A glutamine on a loop stands out at this site, a polar side chain next to strands bearing leucine, methionine and valine. It belongs to the target, a FecR protein domain-containing protein from Chryseolinea, possibly represented here by a single domain. The binder is a nanobody.

Target sequence: MRYNLSVSAARSAFFVVACLTTAAFGQPPATLRLKPGENIRTTSWRDSVYRFSSYQEGQVIFISGPSPKYKMNYNVLSGDMEFISPKGDTMVLKKTPEVKLVMVGGHVFFLEPAQGYIEILIQQQLALGVQKEFVIARKDVEVSNGYSTSSNNTGAVVAYRGNSRSVTSNADLLVRINNTYFFIDQKNEAHPATKASLMKLFPDDRDKLKTYLKEQHTDFKQKDDLARLLAFCNGLAPGK

Starting nanobody: EVQLVESGGGLVQAGGSLRLSCVASGITISNSLTAWYRQPPGNERDWVATIHGQLKIYADSVKGRFTVSRDNAKNTLYLQMNSLEPEDTATYYCWDYSANIWGQGTLVTVSS

Predicted structure:
């Protein structure tokens, strides 16, 4: 069976290089402000949706073999892996079971059927992965130090992942990038980075895990806390 | 000159074991993503295993039987193949991401 890179026409907005700092992706979730009526895909924020500041050399590992090298980037808003065709067009890699890994700029993305692309951060007995998501909050926010803040009746927070959907509003929206962490087990199955997942992965060491988590005050939303947790887990026997 | 050279293939009976080696020269594979593929006679190439750092990923057909490893001092990738089956008969290739190169392959034949 031969696998083809799937192509879909992307809007021309992908040709603009963002000037955003890389610090926004390694910090607690940053809040991005959209003006009323703005579409994130057509504003100065369109380049803020990419994992990397520019397209990087990348390659897809298929069951049948690696792809040619392409300039690639990960679109955090759509959850799509994008590449520049030989003709210079921006294309979207179709998610199929034949995609095993995608490398972009020295970073490795694992394609999980249920979750989509997960970037591998740490590789120990468990691997730690992250999926970045756009999260949209309602406008009802008060400006603080030149930035709007949430008020009491802020609207529902919704993760946005559709490439066919525009983020638009008649009012200010708060858009933030959120990190969702995953444990990837030795069967290459992704589990949300939670206490419950950990207890399932190490059933014979639940008391040790409970003690560790309480003593260290482990925050499952913090990469550094999860890195220390994974190091602790290296001394445990995974469930059989 | 950048090369990958596979070795360790041969004829083995079902249930047997082999260890394949892939020696890299002209590049350093210690932190590169590297992979094993195999091509059965008359068939398309199939992915076998990938190693990147401590991350090791296997095709379902070889999980529990095959182990990929790396010796950084020898700049060598290994594939330990246990409990071999006739369906494992193929030419085995290693591949390196950073150089985007293949080895010449080593033939493994598993007889019933």
């Amino acid at each position: 069976m031969r696998y083809n890179l799937s192509v879909s026409a992307a809007r021309s907005a992908f040709f603009v290089v963002a000037c955003l700092t890389t610090a926004a992706f390694g910090q607690p979730p940053a809040t991005l402000r959209l003006k009323p009526g703005e579409n994130i895909r057509t504003t100065s924020w369109r380049d803020s949706v990419y994992r990397f500041s520019s397209y990087q050399e990348g390659q897809v590992i298929f069951i049948s073999g690696p792809s040619p090298k392409y300039k690639m980037n990960y679109n955090v808003l759509s959850g799509d892996m994008e590449f520049i065709s030989p003709k210079g067009d921006t294309m979207v890699l179709k998610k199929t079971p034949e995609v095993k890994l995608v490398m972009v700029g020295g970073h490795v993305f694992f394609l999980e059927p249920a979750q989509g692309y997960i970037e591998i951060l740490i590789q120990q007995q468990l691997a730690l992965g992250v999926q970045k998501e756009f999260v949209i909050a309602r406008k009802d926010v008060e400006v603080s130090n030149g930035y709007s803040t949430s008020s009491n009746n802020t609207g529902a927070v919704v993760a946005y992942r559709g490439n066919s959907r525009s983020v638009t509003s008649n009012a200010d929206l708060l858009v933030r990038i959120n990190n969702t962490y995953f444990f990837i087990d030795q069967k290459n199955e992704a589990h949300p980075a939670t206490k419950a997942s950990l207890m399932k992965l190490f059933p014979d060491d639940r008391d040790k895990l409970k003690t560790y988590l309480k003593e260290q005050h482990t925050d499952f939303k913090q990469k550094d806390d999860l890195a220390r947790l994974l190091a602790f887990c290296n001394g445990l026997a995974p469930g059989k | 000159e950048v090369q990958l050279v596979e070795s360790g293939g041969g004829l083995v009976q079902a249930g047997g074991s082999l260890r394949l080696s892939c020696v890299a020269s002209g590049i350093t594979i210690s932190n590169s993503l590297t992979a094993w593929y195999r091509q059965p006679p008359g068939n398309e190439r199939d992915w076998v295993a990938t190693i990147h750092g401590q991350l090791k990923i296997y095709a379902d057909s070889v999980k529990g039987r095959f182990t990929v490893s790396r010796d950084n001092a020898k700049n060598t990738l290994y594939l330990q193949m246990n409990s071999l089956e006739p369906e494992d008969t193929a030419t085995y290739y290693c591949w390196d991401y950073s150089a985007n190169i293949w080895g010449q392959g080593t033939l493994v034949t598993v007889s019933s």

Every structure here is computed, and every verdict on binding is a prediction from the modelled interface rather than a measurement. Numbering runs sequentially along each chain and follows no antibody scheme. Each candidate is built on the best design so far, the incumbent, and compared with it.

## Candidate 1: L33->I and G53->A

The binder's L33, in CDR1, rests against target I61 and M103, while G53 in CDR2 only grazes target Q123. With L33->I and G53->A, the modelled interface deteriorates, and the starting design stays.

I33 keeps M103 but loses I61, and A53 finds no lasting partner. Branching closer to the backbone may cost residue 33 some reach, though the alanine could also contribute.

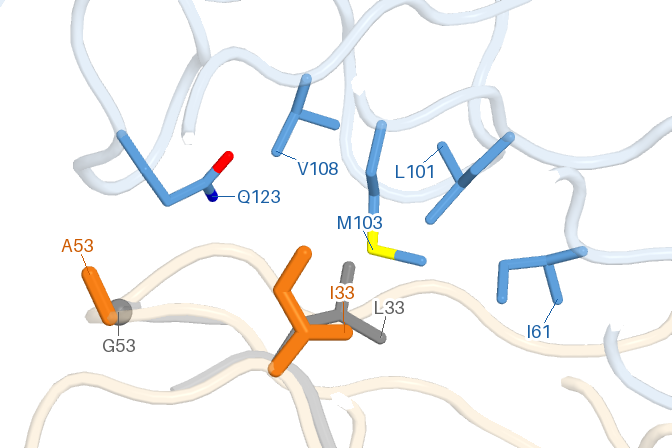
L33->I and G53->A near target I61, M103 and Q123, with old side chains gray, new ones orange and target residues blue. Here and below, any dashes link polar atoms that lie close in one sampled model; the text follows the consensus of the predictions, so the two can differ.

## Candidate 2: H52->L and K56->D

Both changes fall in CDR2, where H52 lies against target V108 and K56 brushes target N188. The pair is predicted to weaken binding greatly and is dropped.

The nanobody cannot be placed reliably, so there are no contacts to explain why. Either losing a polar ring or reversing a charge could be responsible.

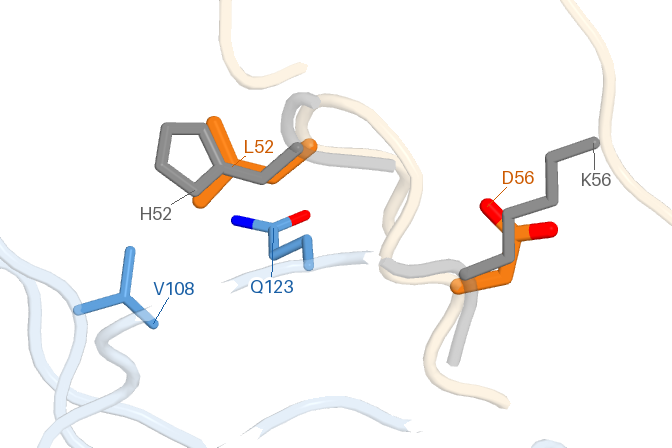
H52->L and K56->D, with target V108 and Q123.

## Candidate 3: L55->V and Y58->F

In CDR2, L55 leans on target Q123 and hydrogen-bonds to it through the backbone, while Y58 hardly reaches target N188. Shortening the first and removing the hydroxyl of the second gives a much poorer predicted binder, so neither change is kept.

No dependable pose emerges. Valine may be too short to reach the target, but its effect cannot be separated from that of the phenylalanine.

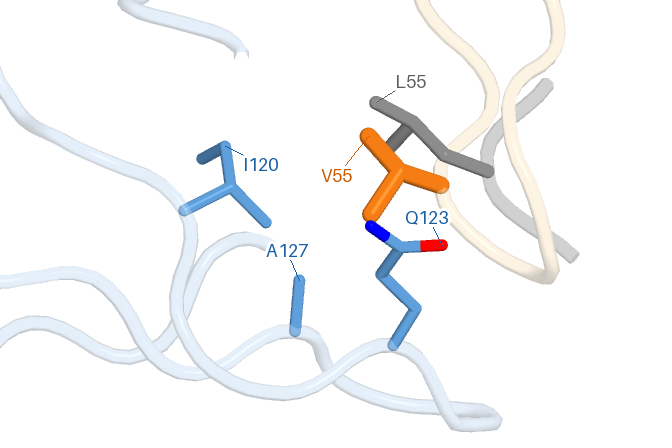
L55->V, with target I120, Q123 and A127.

## Candidate 4: Q54->G and L55->W

The CDR2 neighbours Q54 and L55 both contact target Q123. Here one loses its side chain and the other gains an indole ring. The modelled interface improves, making this the incumbent.

G54 forms a backbone-to-backbone hydrogen bond with Q123. W55 loses the leucine's backbone bond but spreads across target L101, V108, F110, I120, Q123 and A127. A broad ring plausibly suits this mostly hydrophobic patch, and glycine may give the loop the freedom to seat it.

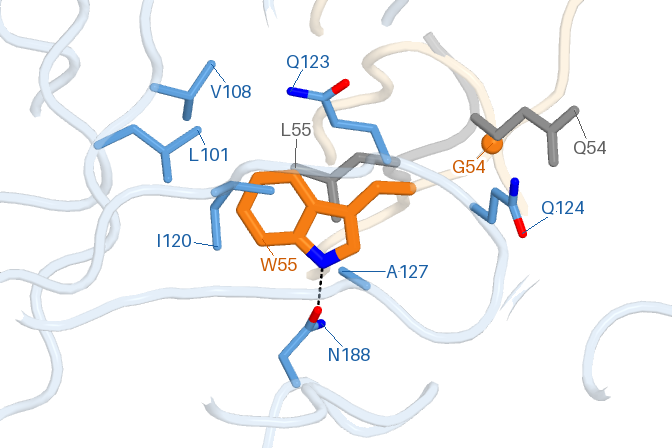
Q54->G and L55->W, with target L101, V108, I120, Q123 and A127.

## Candidate 5: K56->P and N100->D

K56 in CDR2 makes only glancing contact with target N188. N100 in CDR3 hydrogen-bonds to target Q59 and lies against target K69. Together, K56->P and N100->D are predicted to strengthen binding, and both are carried forward.

The backbone of P56 now bonds to N188, and that of binder G54 to target Q125. D100 keeps the asparagine's contacts. Proline may steady CDR2, while a negative charge should suit the neighbourhood of K69; either could account for the gain.

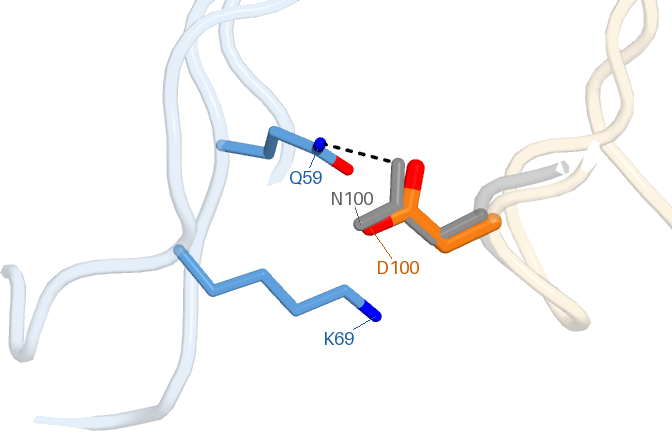
N100->D, with target Q59 and K69.

## Candidate 6: W55->Y and S98->A

In the incumbent, W55 covers the hydrophobic patch, now including target I184, and S98 in CDR3 just brushes target K69. With tyrosine and alanine in their places, the modelled interface deteriorates sharply, and the incumbent stands.

Y55 retains only target Q123 and A127, while A98 remains marginal. The hydrogen bonds from binder G54 and D100 also disappear. The likelier cause is that the smaller, more polar ring leaves much of the patch uncovered.

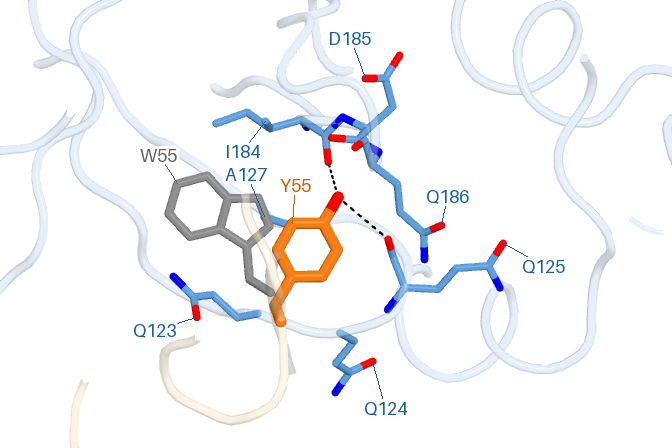
W55->Y, with target Q123, Q125, A127 and I184.

## Candidate 7: Y97->H and S98->T

Y97 in CDR3 sits against target Q59 and M103, next to the lightly engaged S98. Changing them to histidine and threonine leaves predicted binding about the same, and the changes are not adopted.

H97 preserves the packing and adds a hydrogen bond to Q59, and both new residues bond to target K69 through their backbones. Contacts with target S64, F110 and Q125 are lost elsewhere, which may offset these gains.

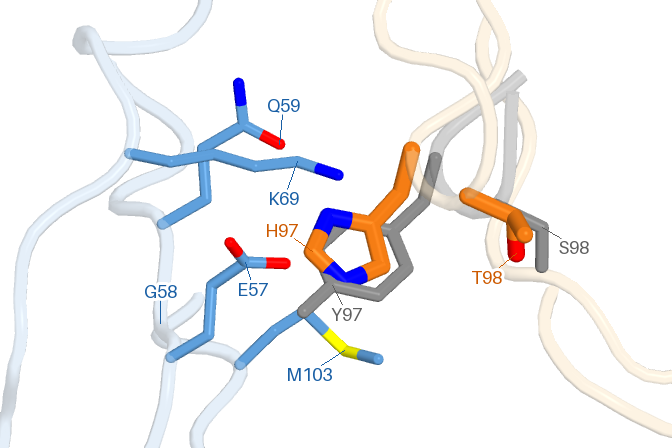
Y97->H and S98->T, with target Q59, K69 and M103.

## Candidate 8: H52->I and D100->M

H52 now touches target V108 and Q123, and D100 bonds to target Q59 beside K69. Making both positions hydrophobic yields a far poorer predicted binder, which is set aside.

The pose is too uncertain to interpret. Both positions have polar partners, so the loss of side-chain hydrogen bonding is a reasonable guess.

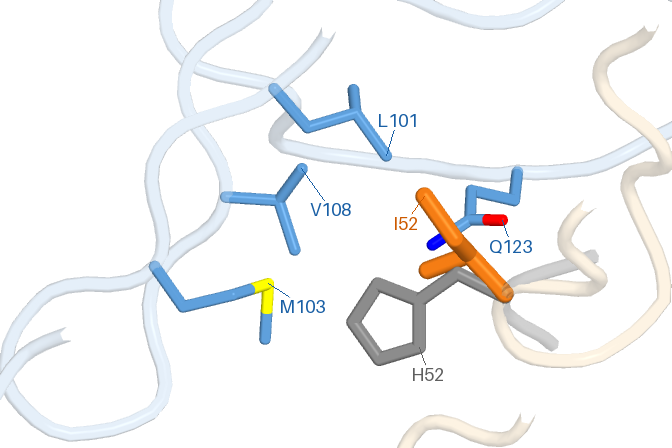
H52->I, with target L101, M103, V108 and Q123.

## Candidate 9: H52->K and I57->L

Lysine replaces the histidine lying against target V108 and Q123, and leucine replaces I57, which meets target L101, F110 and N188 from CDR2. The result is a better predicted binder and becomes the incumbent.

K52 lies along target M103 and Q123 and hydrogen-bonds to the latter, while L57 keeps the same partners. Elsewhere, binder L33 gains target L101, and binder Y97 bonds to the backbones of target E57 and G105. Lysine's greasy stem and polar tip may suit this boundary as leucine and isoleucine cannot, although neither change is tested alone.

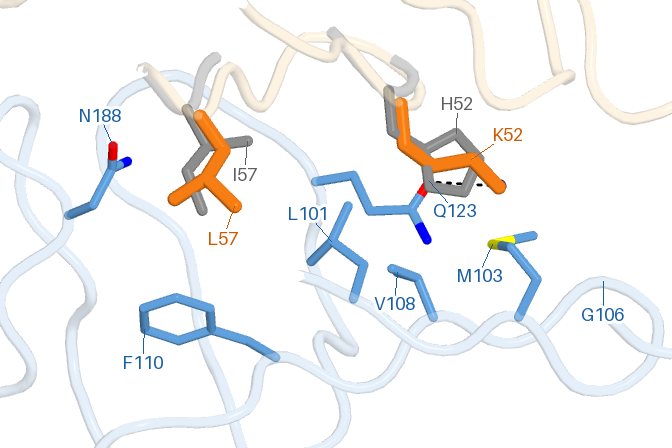
H52->K and I57->L, with target L101, M103, F110, Q123 and N188.

## Candidate 10: G53->F and G54->Y

G53 scarcely meets target Q123, whereas the backbone of G54 bonds to target Q123 and Q125. Giving both glycines aromatic rings is predicted to weaken binding substantially, so they are retained.

F53 rests on Q123, but Y54 only skims target Q123 and Q124, without either backbone bond. Binder K52 also loses its bond to Q123 and trades target M103 for V108. The added bulk probably displaces the loop.

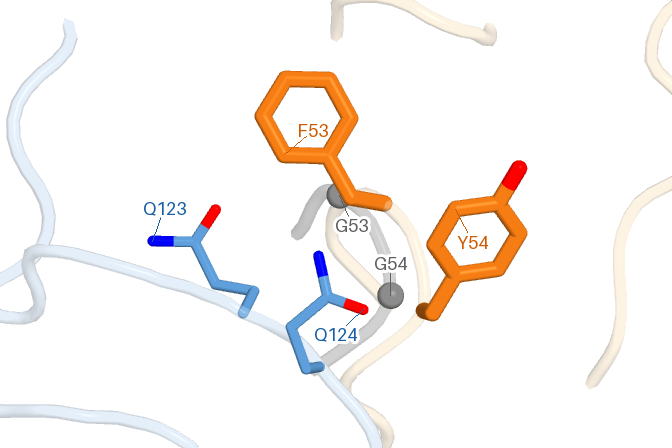
G53->F and G54->Y, with target Q123 and Q124.

## Candidate 11: L57->E and Y97->F

L57 contacts target L101, F110 and N188. Y97 lies on target Q59 and M103 and bonds to E57, G105 and K69. Glutamate and phenylalanine here make a much poorer predicted binder, and both are discarded.

With no trustworthy pose, the reasons are conjecture. A charge beside L101 and F110 should be costly, and phenylalanine lacks the hydroxyl that presumably reaches the target backbone.

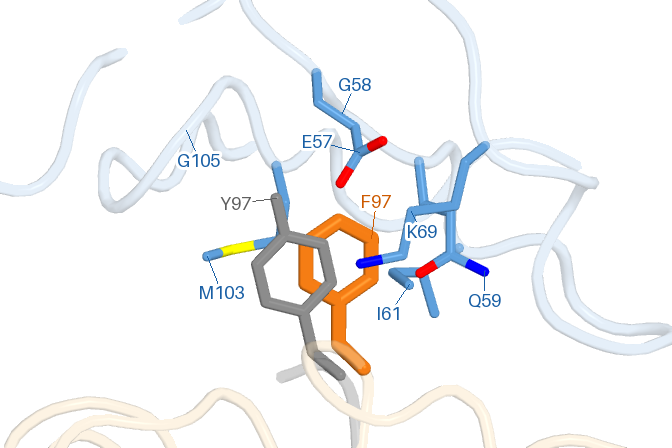
Y97->F laid onto the earlier design's pose, with target E57, Q59, M103 and G105.

## Candidate 12: G54->Y and W95->V

G54 holds target Q123 and Q125 through its backbone, and W95 in CDR3 spans target Q59, I61 and P66. After G54->Y and W95->V, the modelled interface deteriorates markedly, leaving the incumbent in place.

Y54 keeps the Q123 bond, touches target Q124 and bonds to Q186 instead of Q125. V95 has no stable contact. Although binder Y97 picks up I61 and P66, binder L33, Y37 and T50 all lose packing. Removing the large ring looks like the main cost, but the tyrosine may share it.

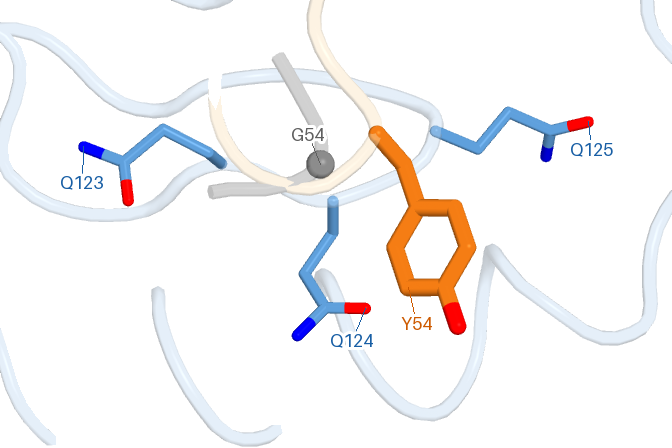
G54->Y, with target Q123, Q124 and Q125.

## Candidate 13: W55->Y and Y97->L

These changes shrink W55, over the hydrophobic patch, and Y97, over target Q59 and M103. They are predicted to weaken binding severely and are not kept.

The model settles on no convincing placement. Tyrosine at 55 may again cover too little, while leucine at 97 offers neither the ring nor the polar group that tyrosine and histidine share.

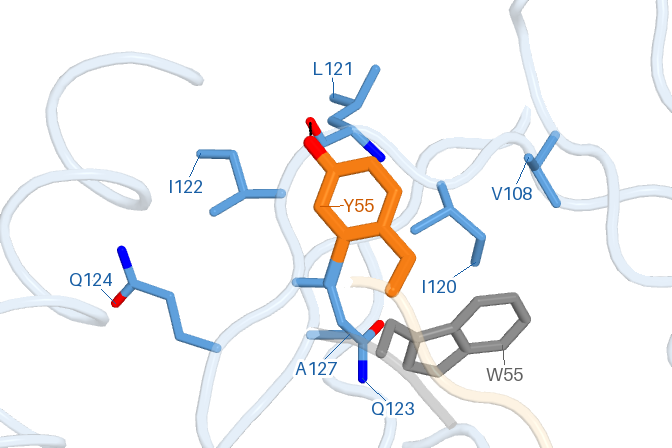
W55->Y, with target V108, I120, Q123 and A127.

## Candidate 14: L33->Y and G54->P

L33 nestles against target I61, L101 and M103, and G54 supplies its backbone bonds to target Q123 and Q125. With tyrosine and proline substituted, the candidate is a far poorer predicted binder, and the incumbent remains.

Y33 exchanges I61 for target V108 and bonds to Q123, while binder K52 loses its own bond there and binder W55 loses L101. P54 touches target Q123 and Q124 without hydrogen bonding. Proline's lack of a backbone NH may matter, and the tyrosine may crowd the lysine.

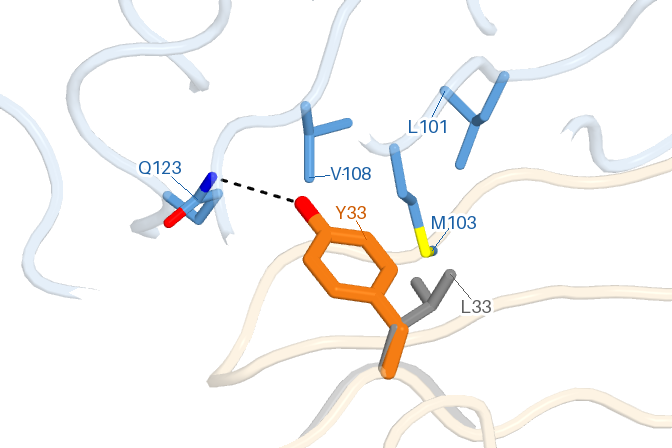
L33->Y, with the old binder laid onto the new pose beside target L101, M103, V108 and Q123.

## The resulting design

The best design is candidate 9, a far better predicted binder than the start, with a confidently modelled interface. It carries H52->K, Q54->G, L55->W, K56->P, I57->L and N100->D.

Final nanobody: EVQLVESGGGLVQAGGSLRLSCVASGITISNSLTAWYRQPPGNERDWVATIKGGWPLYADSVKGRFTVSRDNAKNTLYLQMNSLEPEDTATYYCWDYSADIWGQGTLVTVSS

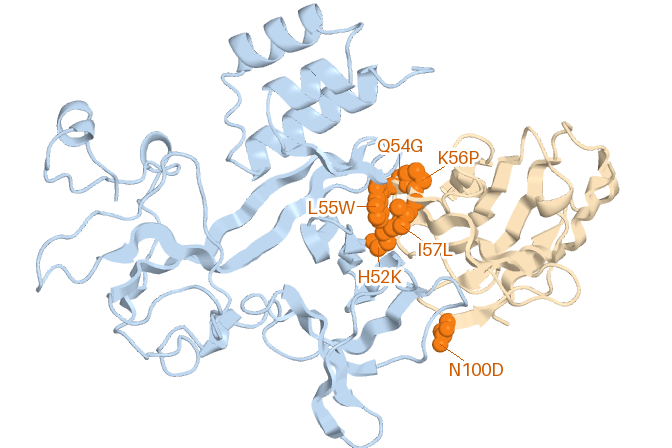
The whole final complex, with the target pale blue, the binder pale orange and side chains that differ from the start as orange spheres.

## What this target wants

The predictions favor a CDR2 that covers the target's hydrophobic strands and hydrogen-bonds to its Q123 loop. On the binder, that means tryptophan at 55, an aliphatic residue at 57, a long side chain with a polar tip at 52, glycines at 53 and 54, and proline at 56.

Elsewhere on the binder, they favor leucine at 33, a large aromatic at 95, a hydrogen-bonding ring at 97 and aspartate at 100, near target K69. Framework Y37, W47 and W102, never varied, engage the target stretch from F62 to P66.

Because changes always come in pairs, each preference is an inference. With that caution, the predictions disfavor smaller side chains at binder 55 or 95, purely hydrophobic ones at 52, 97 or 100, acids at 56 or 57, and bulk or rigidity in place of the two glycines.